# Designing a minibinder for zinc finger SWIM domain-containing protein 7

The target is zinc finger SWIM domain-containing protein 7 from Amphipoda, possibly just one domain of it.

Target sequence: MQWMQAGTELIREAGSQYLSSGELSHDVLCCLNAVFGKSLMPALQLIDEKKVTRVTSPSGRWVFRVSGSSGVPYICLPGSAYCQCPAYKYTVVLKREAIMCKHVLAARLASEMNEVEVKEVSDLDLVDIIAGMD

Starting binder sequence: EYKINSAMSAEEIEEAVTKIGKEMGLDEDLTKILLKMVLAAFEVLKSMGLSDEEKQKAYESVIKIFAKILAKAKKDDDDDDEDDDDDD

Predicted structure:
């Protein structure tokens, strides 16, 4: 059992509470903080600022696009912890100090809370977005 | 009738968490993970400006939330073993 699996279930539980009550309780926020640490507050801020977009195309493929405070958009893949941001490479993969970066956390949490913005693009535009990934 | 509160020692918290983990069907490894998560969340709760009553409810809720998510994560690992089909 890994913390990533527990973190995934916690995100689902938090989303269920939010959909039911319209907010995240103090006890759920404490659980999220215990698991995600420093990534939590920045992720919640990204959600509050509507910086999480699900970018989809007619083919049915999609990615998350998450814009940080600098305005630089990062692409996060659905179903994984991958993100274009430097924190994915250094903090998540190399140092293992976090189980996911703030962008992935924001994307997954916003998705479970039904708080994503949705944008449809052409299949060609989606390919261009994905081709720009490292 | 056990309750968890901010006055409890680390040993008392460990004992209560172990009991709840067993009641929720967690094995020893998952119960150790539960304890680590609970202790981390309790440090966050201590920093909050909550009343004693609010802290008590939050302590109990945190343990239940973590135990539930850990039990769900284990169940997902095990769900491929049986198919039951009912046809009428």
């Amino acid at each position: 059992m890994q913390w990533m699996q527990a973190g995934t279930e916690l995100i689902r539980e938090a989303g269920s509470q939010y959909l039911s009550s319209g907010e995240l309780s103090h006890d759920v926020l404490c659980c999220l903080n215990a698991v995600f640490g420093k990534s939590l507050m920045p992720a919640l801020q990204l959600i509050d600022e509507k910086k999480v977009t699900r970018v989809t195309s007619p083919s049915g493929r999609w990615v998350f696009r998450v814009s940080g405070s600098s305005g630089v958009p990062y692409i996060c893949l659905p179903g994984s912890a991958y993100c274009q941001c430097p924190a994915y490479k250094y903090t998540v993969v190399l140092k293992r100090e976090a189980i996911m970066c703030k962008h992935v956390l924001a994307a997954r949490l916003a998705s479970e809370m039904n708080e994503v913005e949705v944008k449809e693009v052409s299949d060609l535009d989606l390919v261009d977005i994905i081709a720009g990934m490292d | 009738e056990y309750k968890i509160n901010s006055a409890m020692s680390a040993e008392e918290i460990e004992e209560a968490v172990t009991k709840i983990g067993k009641e929720m069907g967690l094995d020893e490894d998952l119960t150790k993970i539960l304890l680590k998560m609970v202790l981390a969340a309790f440090e966050v709760l201590k920093s909050m400006g909550l009343s004693d009553e609010e802290k008590q409810k939050a302590y109990e809720s945190v343990i239940k939330i973590f135990a539930k998510i850990l039990a769900k994560a284990k169940k997902d690992d095990d769900d491929d073993d049986e198919d039951d089909d009912d046809d009428d």

All structures and binding outcomes here are computed rather than measured.

## Contacts around the target's D27, C30 and A34

The binder's S61, in helix 3, hydrogen-bonds to the target's D27 and rests against it. What does S61Y do?

Prediction: The variant scores far below the baseline (the best design so far) and has no reliable pose. A bulky ring probably cannot fit here.

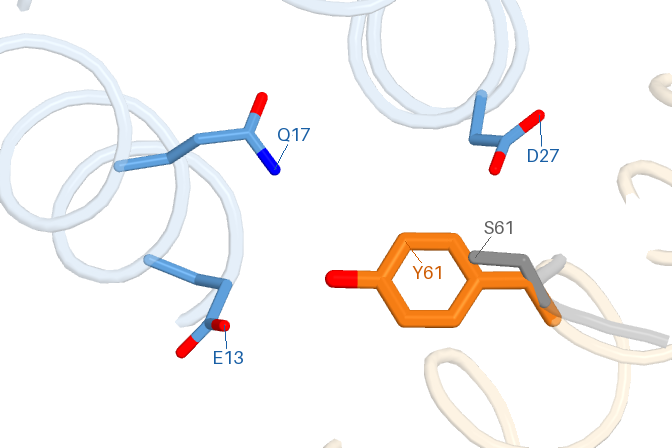
S61Y with target E13, Q17 and D27; close-ups show old side chains in gray, new ones in orange and target residues in blue. Dashes in these pictures mark polar contacts in a single prediction; the text follows the consensus of the predictions, so the two can differ.

In binder helix 2, L45 lies against target C30. How does L45R fare?

Prediction: The modelled interaction gets weaker, and its geometry becomes uncertain. A long, charged side chain likely suits this nonpolar contact poorly.

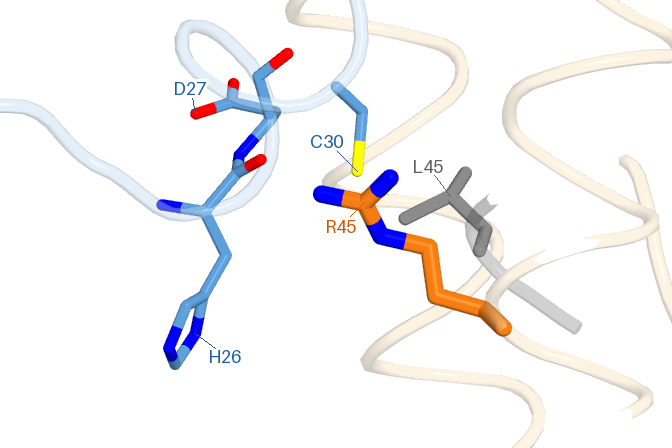
L45R laid onto the earlier design's pose, with target H26, D27 and C30.

Binder I33 grazes target M1, A40 sits against target A34, and S61 bonds to target D27. What follows from I33L, A40G and S61D together?

Prediction: The set is predicted to be tolerated, with little difference, so the baseline stays. L33 reaches target W3, G40 nearly loses A34, and D61 trades the hydrogen bond for a negative charge beside D27. Gains and losses may cancel.

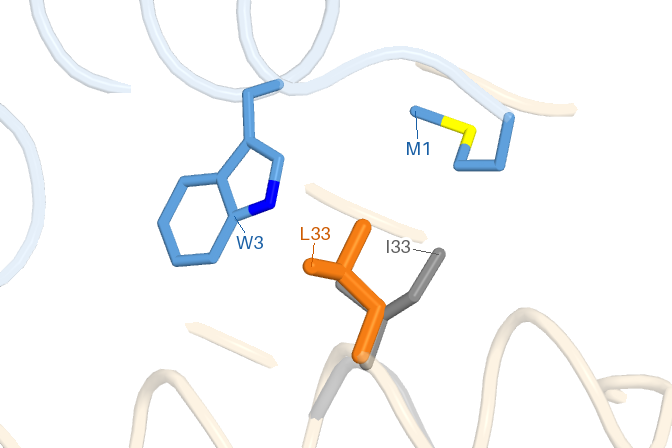
I33L with target M1 and W3.

Binder M37 covers target W3 and A6, A40 meets target A34, and I69 nestles among target A6, E9 and L10. What about M37Y, A40D and I69T?

Prediction: The combination is computed to be strongly unfavorable, leaving no dependable pose. Each change brings a polar group to a largely nonpolar contact, so any could be responsible.

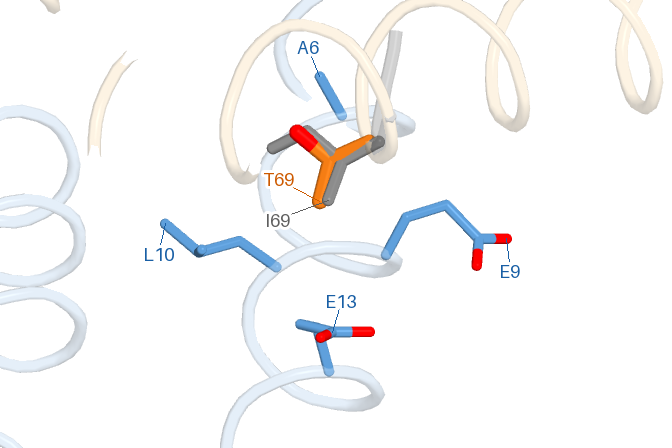
I69T with target A6, E9, L10 and E13.

L50, in a binder loop, only brushes target H26. Does L50M make a difference?

Prediction: The variant scores about level with the baseline and is not kept. M50 settles against H26 while binder A40 loses its contact with target A34, perhaps an even trade.

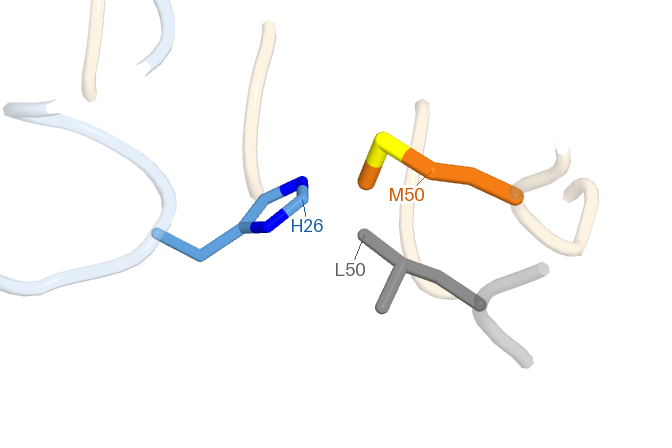
L50M with target H26.

## Where binder helices 2 and 3 meet the target

Binder M37 contacts target W3 and A6, and A40 contacts target A34. What happens with M37Q and A40L?

Prediction: This variant is predicted to bind worse and cannot be placed with confidence. Glutamine may be too polar, or leucine too large.

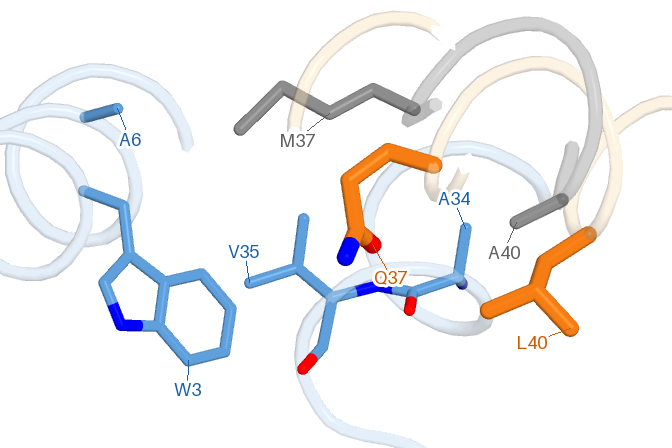
M37Q and A40L with target W3, A6, A34 and V35.

Binder A41 skims target C30 and A34, while D76 sits near the like-charged target E9. How do A41V and D76E fare?

Prediction: The pair scores below the baseline, with an uncertain pose. Valine might crowd the helix against the target, but this variant cannot separate the changes.

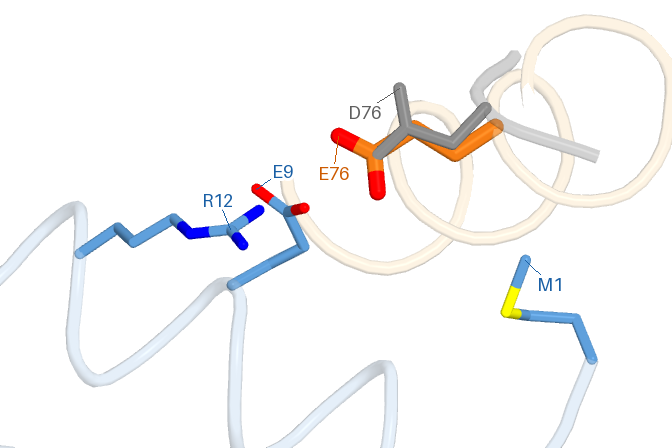
D76E with target M1, E9 and R12.

Binder M48 lies across target H26 and C30, and I69 meets target A6, E9 and L10. What is the effect of M48I and I69L?

Prediction: The modelled interaction gets much weaker, and no trustworthy pose emerges. Both positions stay hydrophobic, so altered shape is the likely cause.

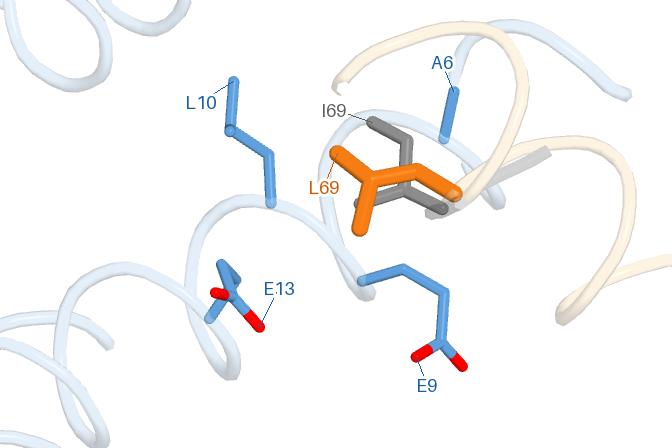
I69L with target A6, E9, L10 and E13.

With binder I69 against target A6, E9 and L10, and D76 near target E9, what do I69V and D76E do?

Prediction: The pair is predicted to be advantageous and becomes the baseline. V69 keeps the same partners, and the longer E76, though still near E9, forms a salt bridge with target R12. Binder L50 gains contact with target H26, while A40 slips off target A34. Either change may help, and the result casts suspicion on A41V in the earlier pairing.

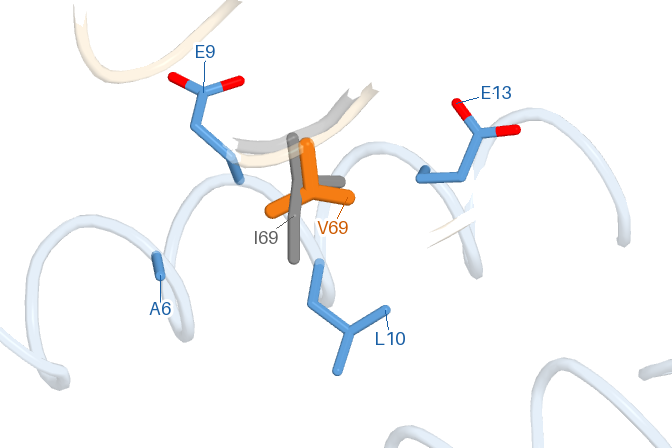
I69V with target A6, E9, L10 and E13.

Binder M37 covers target W3 and A6, S61 bonds to target D27, and K74 has no lasting target contact. How do M37I, S61G and K74I compare?

Prediction: The set is computed to be unfavorable. I37 keeps W3 but exchanges A6 for target A34 and V35, G61 loses the hydrogen bond, and I74 stays clear of the target. New contacts from binder L30, I33 and A41 apparently do not compensate.

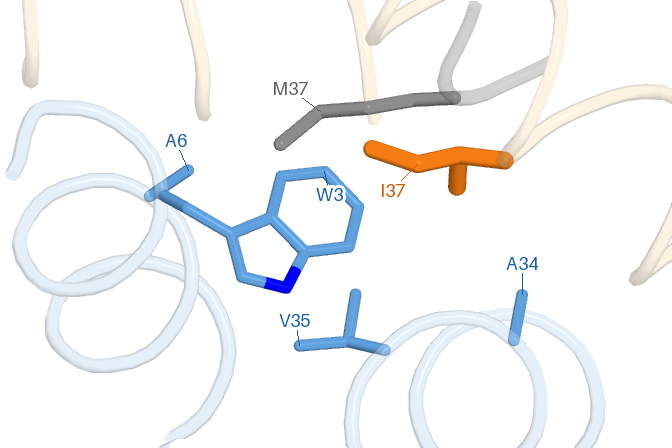
M37I with target W3, A6, A34 and V35.

## The face around target H26, D27 and C31

A58, in binder helix 3, makes only glancing contact with target D27. What does A58S bring?

Prediction: The variant is predicted to bind better and is carried forward. S58 hydrogen-bonds to target H26 and D27, so the gain probably comes from a hydroxyl that finds polar partners while adding little bulk.

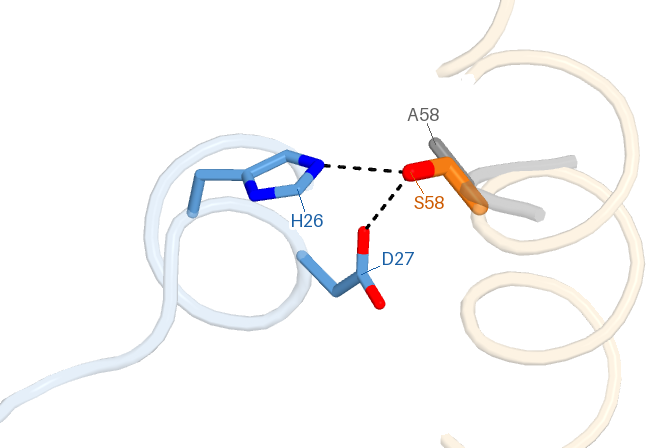
A58S with target H26 and D27.

Binder L45 touches target C30, I65 touches target D27, V28 and C31, and K72 rests on target E9 while forming a salt bridge with target E13. What about L45F, I65V and K72M?

Prediction: The trio is predicted to be severely damaging, with no reliable pose. Crowding at 45, a gap at 65 or the lost charge at 72 could each contribute.

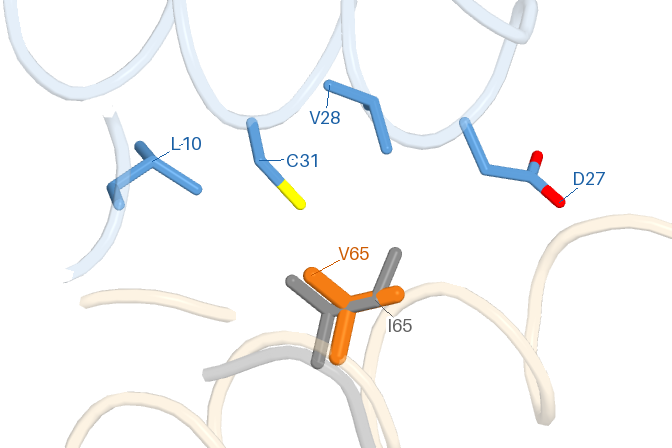
I65V with target L10, D27, V28 and C31.

Binder V62 sits against target C31. How does V62I fare?

Prediction: The modelled interaction gets stronger, making this the new baseline. I62 contacts target D27 and C30 as well as C31. The extra carbon likely fills spare room while preserving valine's branched shape.

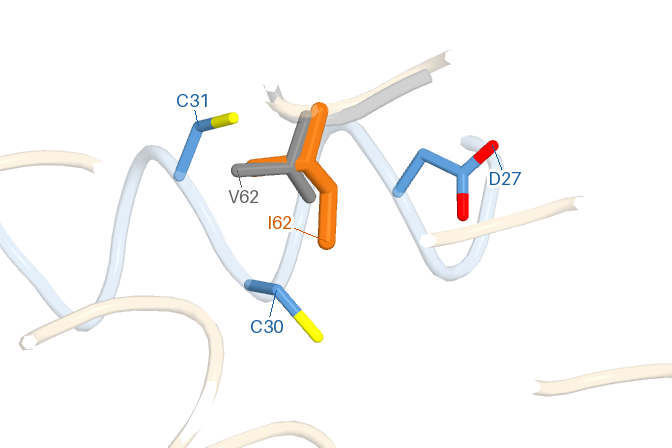
V62I with target D27, C30 and C31.

## The periphery and the target's N-terminus

Neither D29 nor D80 of the binder touches the target consistently. Do D29T and D80E matter?

Prediction: The pair is computed to be roughly neutral and is left behind. Neither new residue engages the target, which probably explains the result.

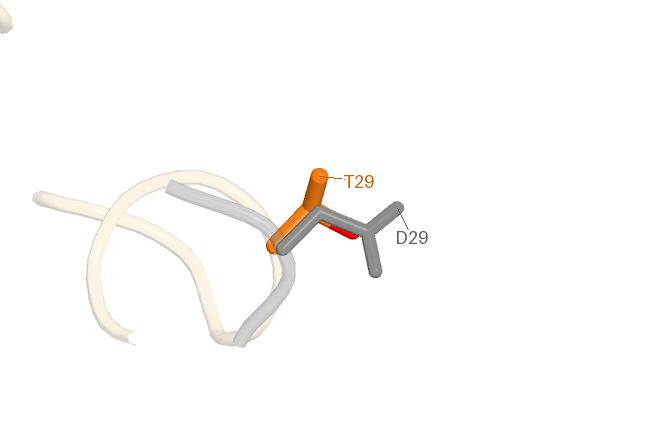
D29T, with no target residue close enough to draw.

Binder A40, L70 and D77 lightly touch target A34, A6 and Q5, respectively. What follows from A40V, L70W and D77Y?

Prediction: The variant scores below the baseline. V40 presses on A34, W70 on A6 and Y77 on target Q2. However, binder M37 shifts from target A6 toward A34 and V35, F66 loses target V35, and K72 loses its salt bridge to target E13. The added bulk may displace more useful contacts.

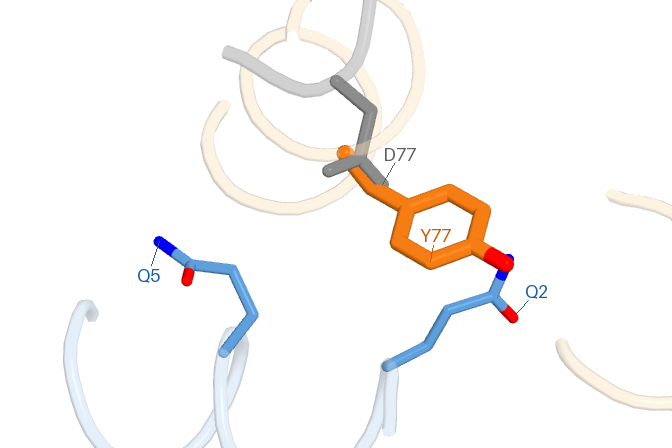
D77Y with target Q2 and Q5.

Binder M37 still spans target W3 and A6. What does M37E do alone?

Prediction: The change is predicted to be damaging. E37 keeps only W3, and although binder I33 and A73 gain contacts, the salt bridges from K72 and E76 disappear. A carboxylate probably sits poorly on this hydrophobic patch.

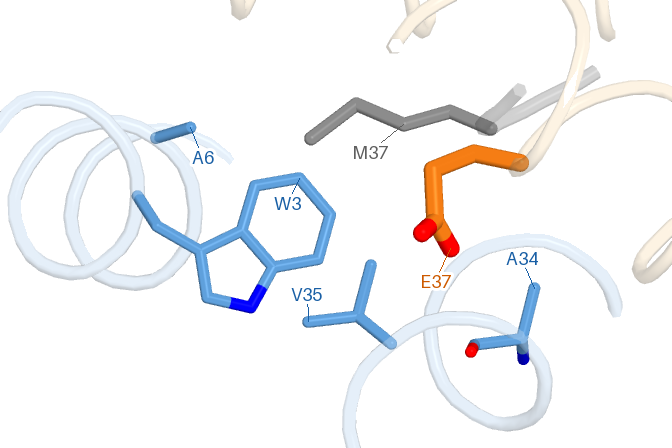
M37E with target W3, A6, A34 and V35.

Binder I33 has no steady partner, K72 contacts target E9 and pairs with target E13, and D77 grazes target Q5. How do I33M, K72I and D77E fare?

Prediction: This variant scores above the baseline and replaces it. M33 spreads over target M1, Q2 and W3, I72 keeps E9 without the salt bridge, and E77 meets M1. Broader coverage of the N-terminus plausibly helps, though no single change can be credited.

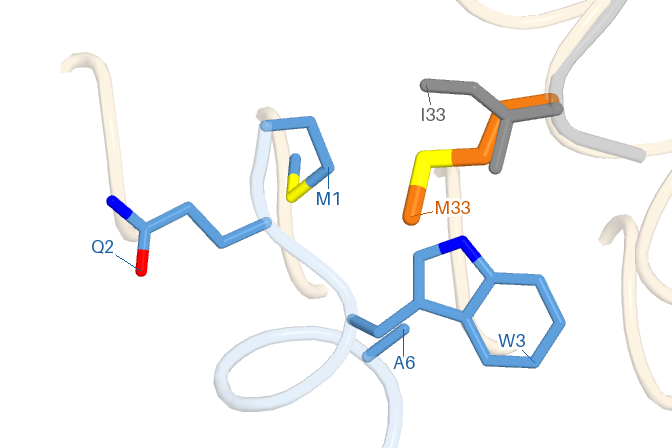
I33M with target M1, Q2, W3 and A6.

Binder L70 makes faint contact with target M1 and A6. What is the effect of L70M?

Prediction: The variant is predicted to bind worse, so the baseline stands. M70 only brushes M1, and so small a difference in contacts does not clearly explain the drop.

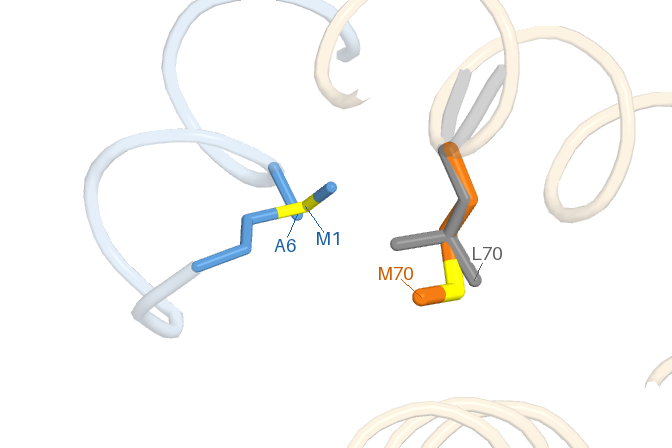
L70M with target M1 and A6.

## The interface as a whole

The best design carries I33M, A58S, V62I, I69V, K72I, D76E and D77E. It is predicted to bind far better than the start, with a confidently modelled interface.

Final binder sequence: EYKINSAMSAEEIEEAVTKIGKEMGLDEDLTKMLLKMVLAAFEVLKSMGLSDEEKQKSYESIIKIFAKVLAIAKKEEDDDDEDDDDDD

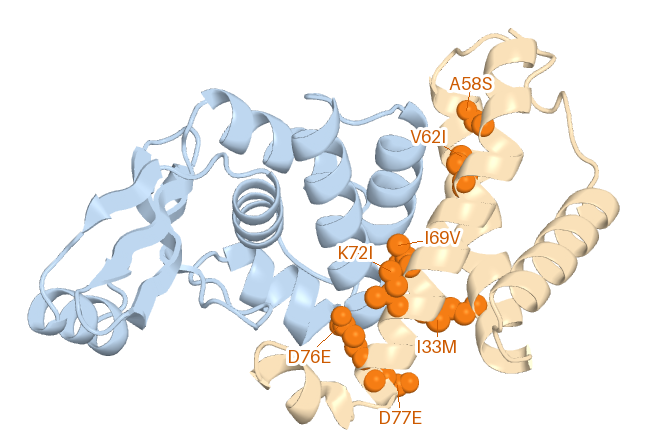
The final complex, with the target pale blue, the binder pale orange and side chains that differ from the start as orange spheres.

The predictions favor a closely fitted hydrophobic face on binder helices 2 and 3. M33 and M37 cover the target's N-terminal region around W3, and V69 meets target A6, E9 and L10. V44, L45 and M48 gather around target C30, while I62, I65 and F66 cover target C31. Binder positions 40 and 41 appear to suit small residues.

Polar contacts complete the modelled interface. Serine at binder position 58 bonds to target H26 and D27, and S61 also bonds to D27. Binder K68 and E76 form salt bridges with target E13 and R12.

The predictions argue against charge at binder positions 37 and 45, a large ring at 61 and methionine at 70. Even conservative hydrophobic swaps can be costly, and extra contacts seem to help only when the surrounding fit is preserved.